The binder covers a shallow, largely hydrophobic pocket on the PpiC domain of a parvulin-like PPIase from Rickettsia felis, along with the loops around its rim.

Target sequence: KEQIKVAHILVKSQKEANNIKTKLSKGGNFTKLAEESSLDKASASNGGVIGYILLNQPGQLVPEFEKKAFALKVNEVSTPVKTDFGWHIIKVLE

Starting design, an 85-residue helical minibinder: SDDDLVRDVAAAITRVLRRMMRDGEVRAALRQASRDFAETGQAGFGIWIALRRANPEIARAFNRLRGSERLIIRVLREVFRELFG

A model of the two together, with the target as the first chain:
Amino acid sequence: KEQIKVAHILVKSQKEANNIKTKLSKGGNFTKLAEESSLDKASASNGGVIGYILLNQPGQLVPEFEKKAFALKVNEVSTPVKTDFGWHIIKVLE
Amino acid sequence: SDDDLVRDVAAAITRVLRRMMRDGEVRAALRQASRDFAETGQAGFGIWIALRRANPEIARAFNRLRGSERLIIRVLREVFRELFG
């Protein structure tokens, strides 16, 4: 599969990312947590949905985000991922 | 140099965005993006993706940064400074 549909929650620190992951493990709603907590305002109001990303498009996304996202199964939520933008919790939707 | 690359890429993107901003909805969306980025640099992630998707010329300009997160953030800062001060 050459593309995946992803959502994420972006926060400033690892501690905040761990807190989000814990809330998700306890049955928290990813969409609501993204709306409430994500610093990526472009996606936060739409439940953290970024849209489709392509495996073979150079410079499309940051490498660490892409690597983690493409390793996930559908509906799986990642461990926290560090980028220069902050800390991401990633979910593959499709 | 990295400074020259950032300046060149930011200039290219700014030029395209000024043309697109003739559309009032585009201008409003970019002004909101600028405010979001000013509140937190973390907002730059989604802004970068949205800009790449909006226009292939913008995407090609960003591709020159080879996915460098630090250079992407610097370019966004310069673009919004040029557009909105």

Target residues H8, I50, F65, F85 and H88 line the pocket, with L39 to A42, G59 to V62, and D84 around it. All structures and binding effects here are computed predictions, not laboratory measurements. Each step edits the reference, the best design so far, and is judged against it.

## Step 1: D36V + I72V

Binder D36 rests against target K41, and binder I72 against target F85. Is D36V + I72V predicted to gain or lose affinity?

Result: It loses predicted affinity. V72 still meets target F85, but V36 has no lasting contact, and binder Q42 leaves target L10 and L39. Either edit could be responsible.

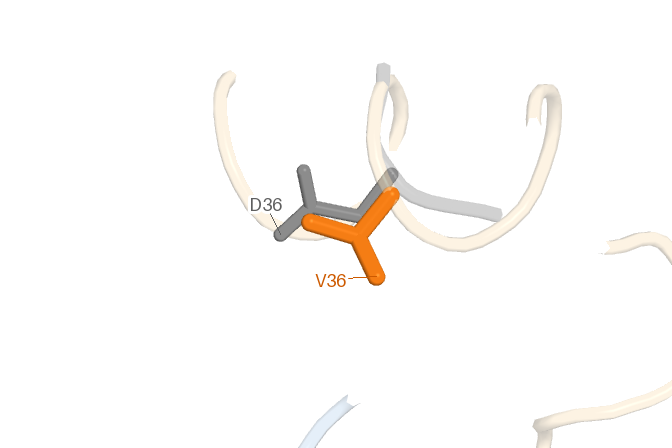
D36V, with the old binder overlaid on the new pose, the old side chain gray and the new orange; target residues, blue in close-ups, are too distant to appear. Here and below, any dashes link polar atoms that lie close in one sampled model; the text counts only contacts that most of the models share.

## Step 2: E69K + I73S

Binder E69 touches target V62, T83, D84 and F85, and hydrogen-bonds to the D84 backbone despite their like charges. Binder I73 touches target D84 and F85. Does E69K + I73S push predicted affinity up or down?

Result: Down. K69 stays by target D84 and F85 but gives up V62 and T83, while S73 disengages. Lost packing may outweigh any relief of charge repulsion.

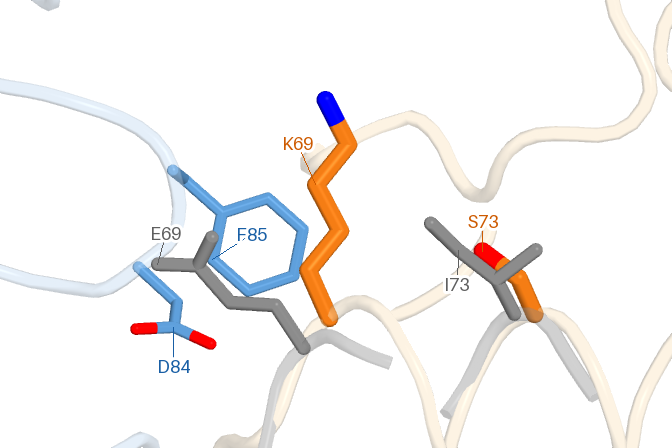
E69K + I73S beside target D84 and F85, with the old binder overlaid on the new pose.

## Step 3: F45M

Binder F45 sits among target H8, I50, F65, F85 and H88. What does F45M do to the modelled strength of the complex?

Result: It weakens it greatly, and the binder can no longer be placed reliably. Methionine is hydrophobic, but its flexible chain probably cannot replace a flat ring among aromatic neighbours.

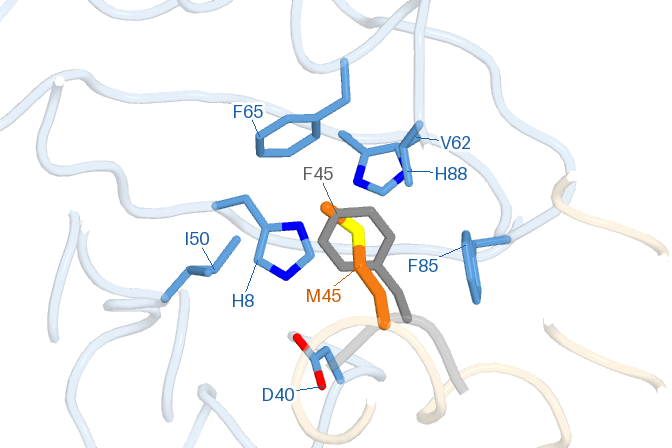
F45M with target H8, I50, F65, F85 and H88.

## Step 4: F45V

F45V puts a branched aliphatic side chain in place of the same pocket-bound ring. What is the expected binding outcome?

Result: Probably much diminished binding, with no dependable pose. Valine is likely too short to fill the pocket.

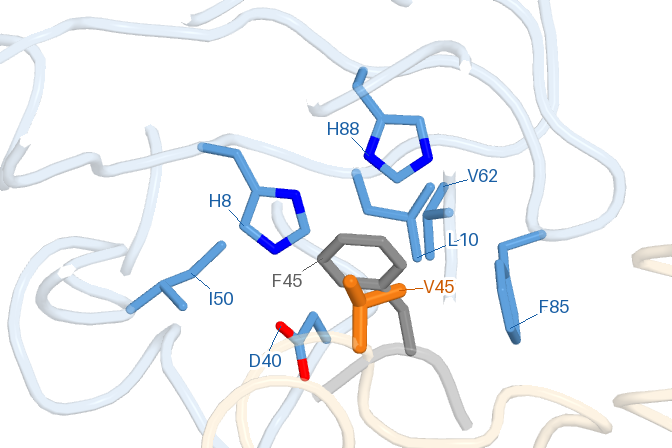
F45V with target H8, L10, I50, F85 and H88.

## Step 5: F45Q

F45Q swaps the binder's ring, which touches target H8 and H88 among others, for an amide. Predict the direction in which affinity shifts.

Result: Downward; predicted affinity drops sharply, and the binding geometry becomes uncertain. Burying a polar group here plausibly costs more than it returns.

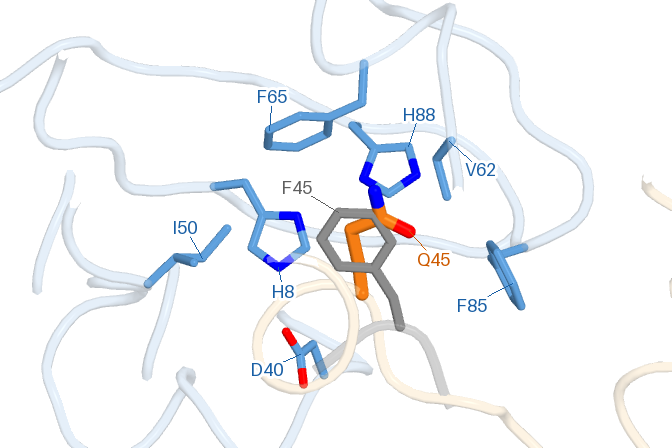
F45Q with target H8, D40, F65, F85 and H88.

## Step 6: I47Y + E69H

Binder I47 grazes target A42, while binder E69 lies against target V62 and T83 to F85. Does I47Y + E69H gain or lose predicted affinity?

Result: It loses. Y47 settles against target A42, but H69 keeps only D84 and F85, without the hydrogen bond. That loss may matter, though the edits cannot be separated.

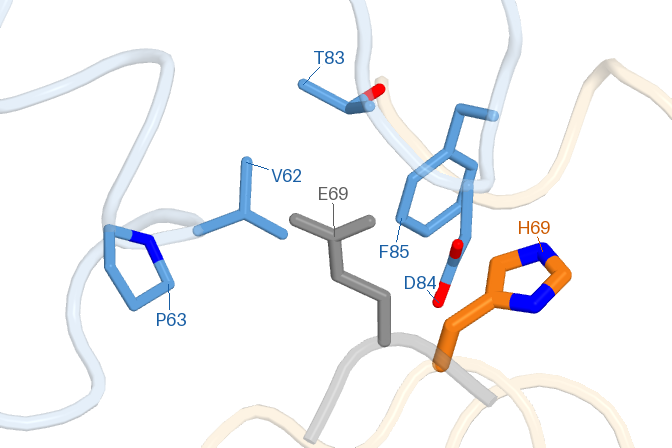
E69H with target V62, T83, D84 and F85.

## Step 7: D36E + G44D

Binder D36 contacts target K41, and binder G44 just brushes target F85. Would you expect D36E + G44D to push affinity up or down?

Result: Down, in the prediction. The pose is too uncertain for contacts to explain why, although a new carboxylate beside target F85 could be unfavorable.

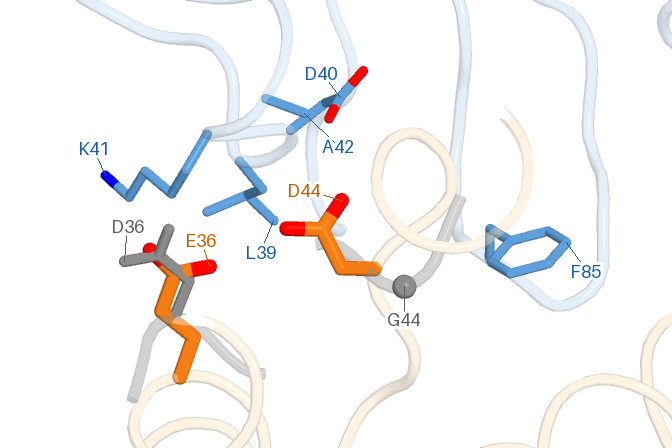
D36E + G44D with target L39, D40, K41, A42 and F85.

## Step 8: E69L

Binder E69 bonds to the backbone of target D84 while sitting near its negative charge. What does E69L do to the modelled strength of the complex?

Result: It weakens it, leaving no trustworthy pose. Removing the charge is apparently not enough, perhaps because leucine's side chain cannot hydrogen-bond.

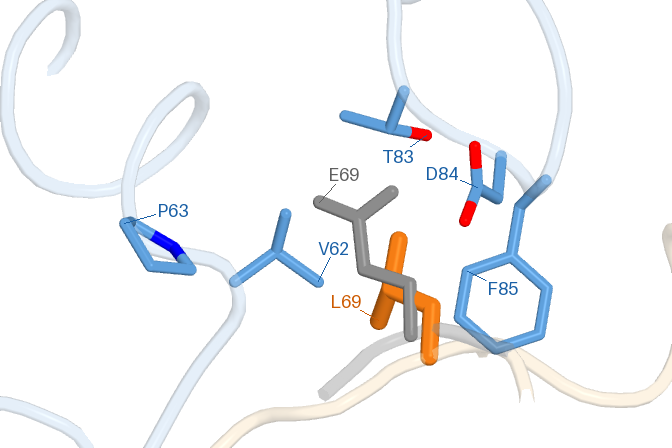
E69L with target V62, T83, D84 and F85.

## Step 9: G46D

The backbone of binder G46 hydrogen-bonds to target D40. What is the expected binding outcome of G46D?

Result: Probably much diminished binding, and the binder's placement is unresolved. Aspartate likely crowds this close approach and repels target D40.

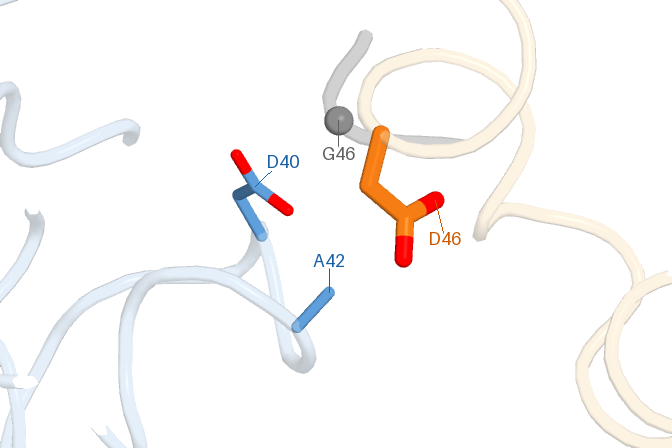
G46D with target D40 and A42.

## Step 10: Q42G

Binder Q42 leans on target L10 and L39. Predict the direction in which Q42G shifts affinity.

Result: Upward; predicted affinity rises greatly. G42 only skims target L10, L39 and F85, so contacts do not explain the gain. Glycine may let its helix seat more comfortably. Q42G is carried forward in the new reference.

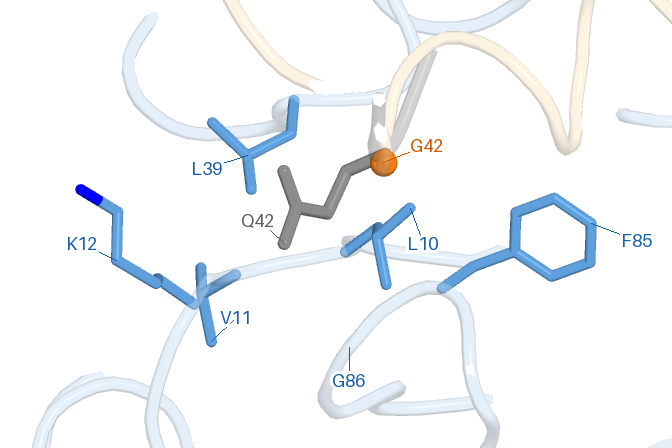
Q42G with target L10, L39 and F85.

## Step 11: E69R + I73M

Binder E69 and I73 both touch target D84 and F85, with E69 also reaching V62 and T83. Is E69R + I73M predicted to gain or lose affinity?

Result: It loses heavily, and no reliable arrangement emerges. A positive charge near target D84 looks attractive, but these long side chains may fit the loop poorly.

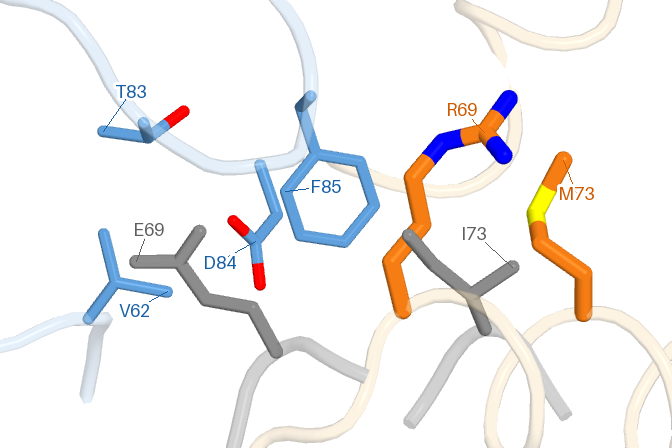
E69R + I73M with target V62, T83, D84 and F85.

## Step 12: R53I

Binder R53 lies against target I50 and hydrogen-bonds to the backbones of I50 and Y52. Does R53I push predicted affinity up or down?

Result: Far down. I53 makes no persistent contact, presumably because isoleucine lacks both the reach and the hydrogen-bond donors to engage that strand.

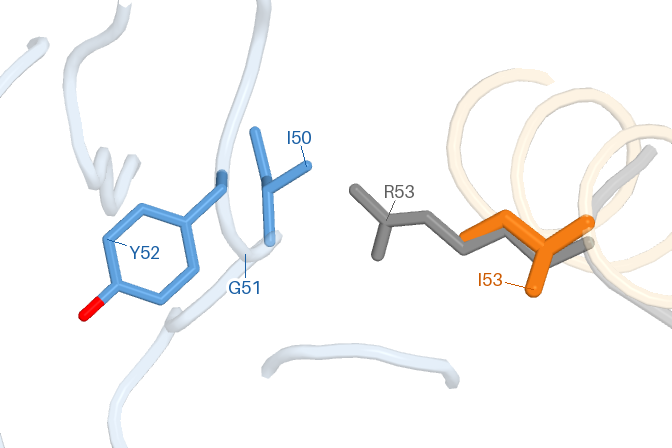
R53I with target I50, G51 and Y52.

## Step 13: F45W

Binder F45 still nestles among target H8, I50, F65, F85 and H88. What does F45W do to the modelled strength of the complex?

Result: It weakens it greatly. W45 keeps those neighbours and adds target L10, D40, L61 and V62, and binder D36 gains a salt bridge to target K41. However, binder R53 loses its bond to target Y52. The larger ring may overfill the pocket, so more contact need not mean a better fit.

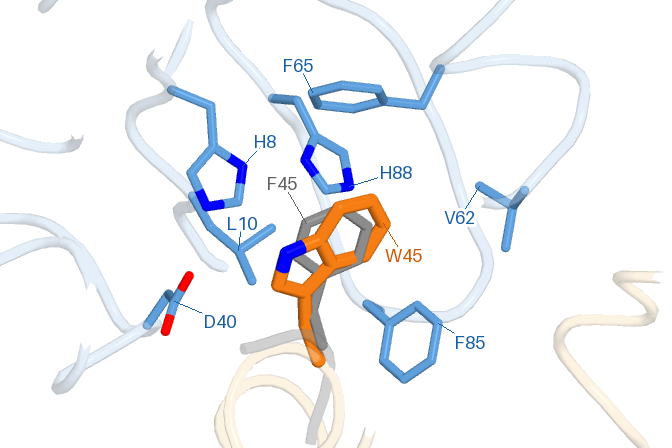
F45W with target H8, L10, D40, V62, F65, F85 and H88.

## Step 14: R52N

Binder R52 hydrogen-bonds to the backbone of target G59 and rests on Q60. What is the expected binding outcome of R52N?

Result: Probably unchanged binding. N52 scarcely reaches target G59, suggesting that the arginine's contacts add little overall. The reference keeps R52.

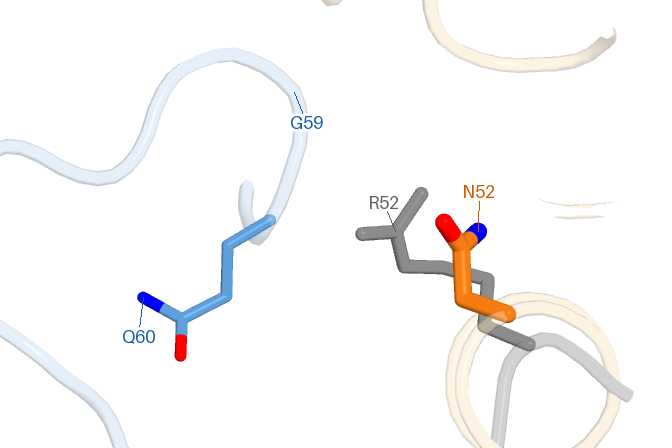
R52N with target G59 and Q60.

## Step 15: F45Q

F45Q again replaces the ring in the target's pocket, now in a binder carrying G42. Predict the direction in which affinity shifts.

Result: Downward; predicted affinity falls steeply, with no well-defined pose. G42 apparently cannot compensate for the missing ring.

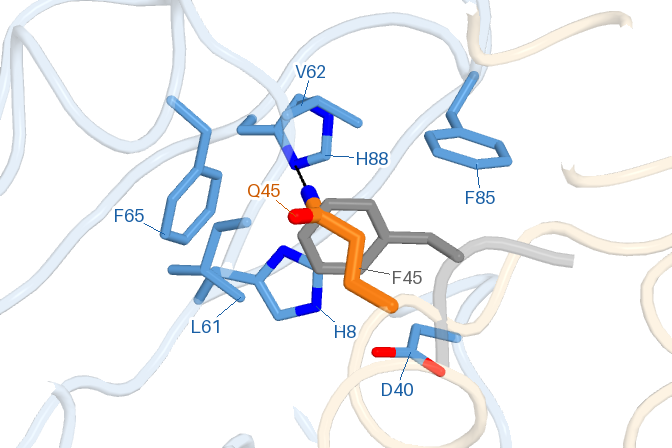
F45Q with target H8, L61, F65, F85 and H88.

## Step 16: A50N + E69S

Binder A50 has no regular target partner, while binder E69 touches target V62 and T83 to F85. Does A50N + E69S gain or lose predicted affinity?

Result: It gains greatly. N50 only brushes target A42. S69 keeps target V62, D84 and F85 and the bond to the D84 backbone, and adds a hydrogen bond to D84 without the like charge. Elsewhere, binder D36 forms a salt bridge with target K41 and binder W48 reaches target F85, while binder I49 loses target L61 and binder R53 its bond to target Y52.

Serine's chemistry is a plausible explanation, but neither edit is tested alone. Both join the reference.

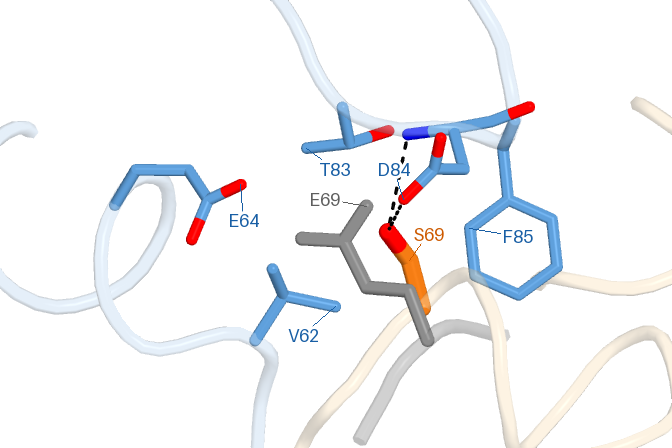
E69S with target V62, T83, D84 and F85.

## Step 17: G44A

Binder G44 makes glancing contact with target F85. Does G44A push predicted affinity up or down?

Result: Down. A44 presses on target F85 and binder F45 gains target L61, but binder S69 loses target V62. Even a methyl group may nudge the binder out of place, so the reference keeps G44.

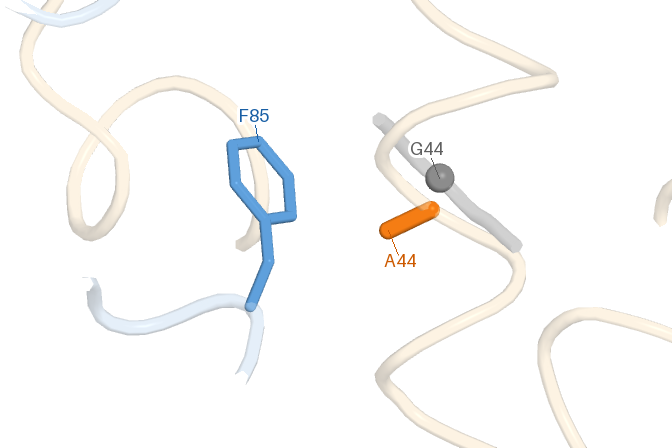
G44A with target F85.

## The final design

The best design carries Q42G + A50N + E69S. It is predicted to bind far better than the start, with a confidently modelled interface.

Final sequence: SDDDLVRDVAAAITRVLRRMMRDGEVRAALRQASRDFAETGGAGFGIWINLRRANPEIARAFNRLRGSSRLIIRVLREVFRELFG

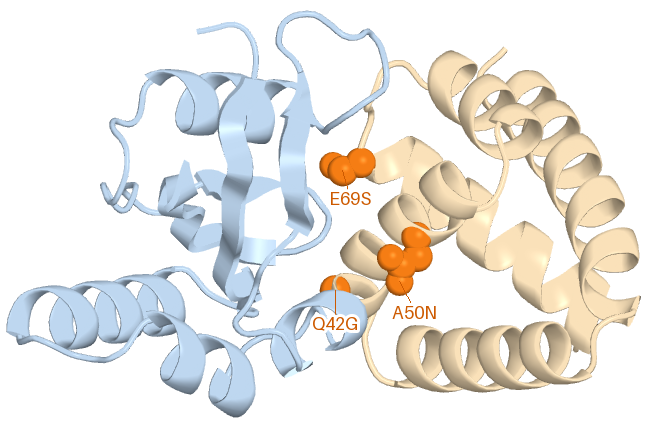
The whole final complex, with the target pale blue, the binder pale orange and side chains that differ from the start as orange spheres.

## What this target wants

The predictions favor phenylalanine at binder position 45, in the pocket of target H8, I50, F65, F85 and H88. The smaller, flexible, polar and larger replacements tried all fare much worse. They also favor glycine at binder positions 42, 44 and 46, probably for a close approach, and arginine at 53 to reach the backbone of target I50.

At the rim, the favored design pairs N50 with a small, neutral hydrogen-bonding residue, S69, facing target D84. Hydrophobic binder residues W48, I72 and I73 surround target F85, and binder D36 pairs with target K41, though their separate contributions are untested. Binder position 52 tolerates asparagine.

The predictions argue against aspartate beside target D40 and against bulk at binder position 44. They also disfavor leucine at 69, and lysine, arginine or histidine there in the combinations tried.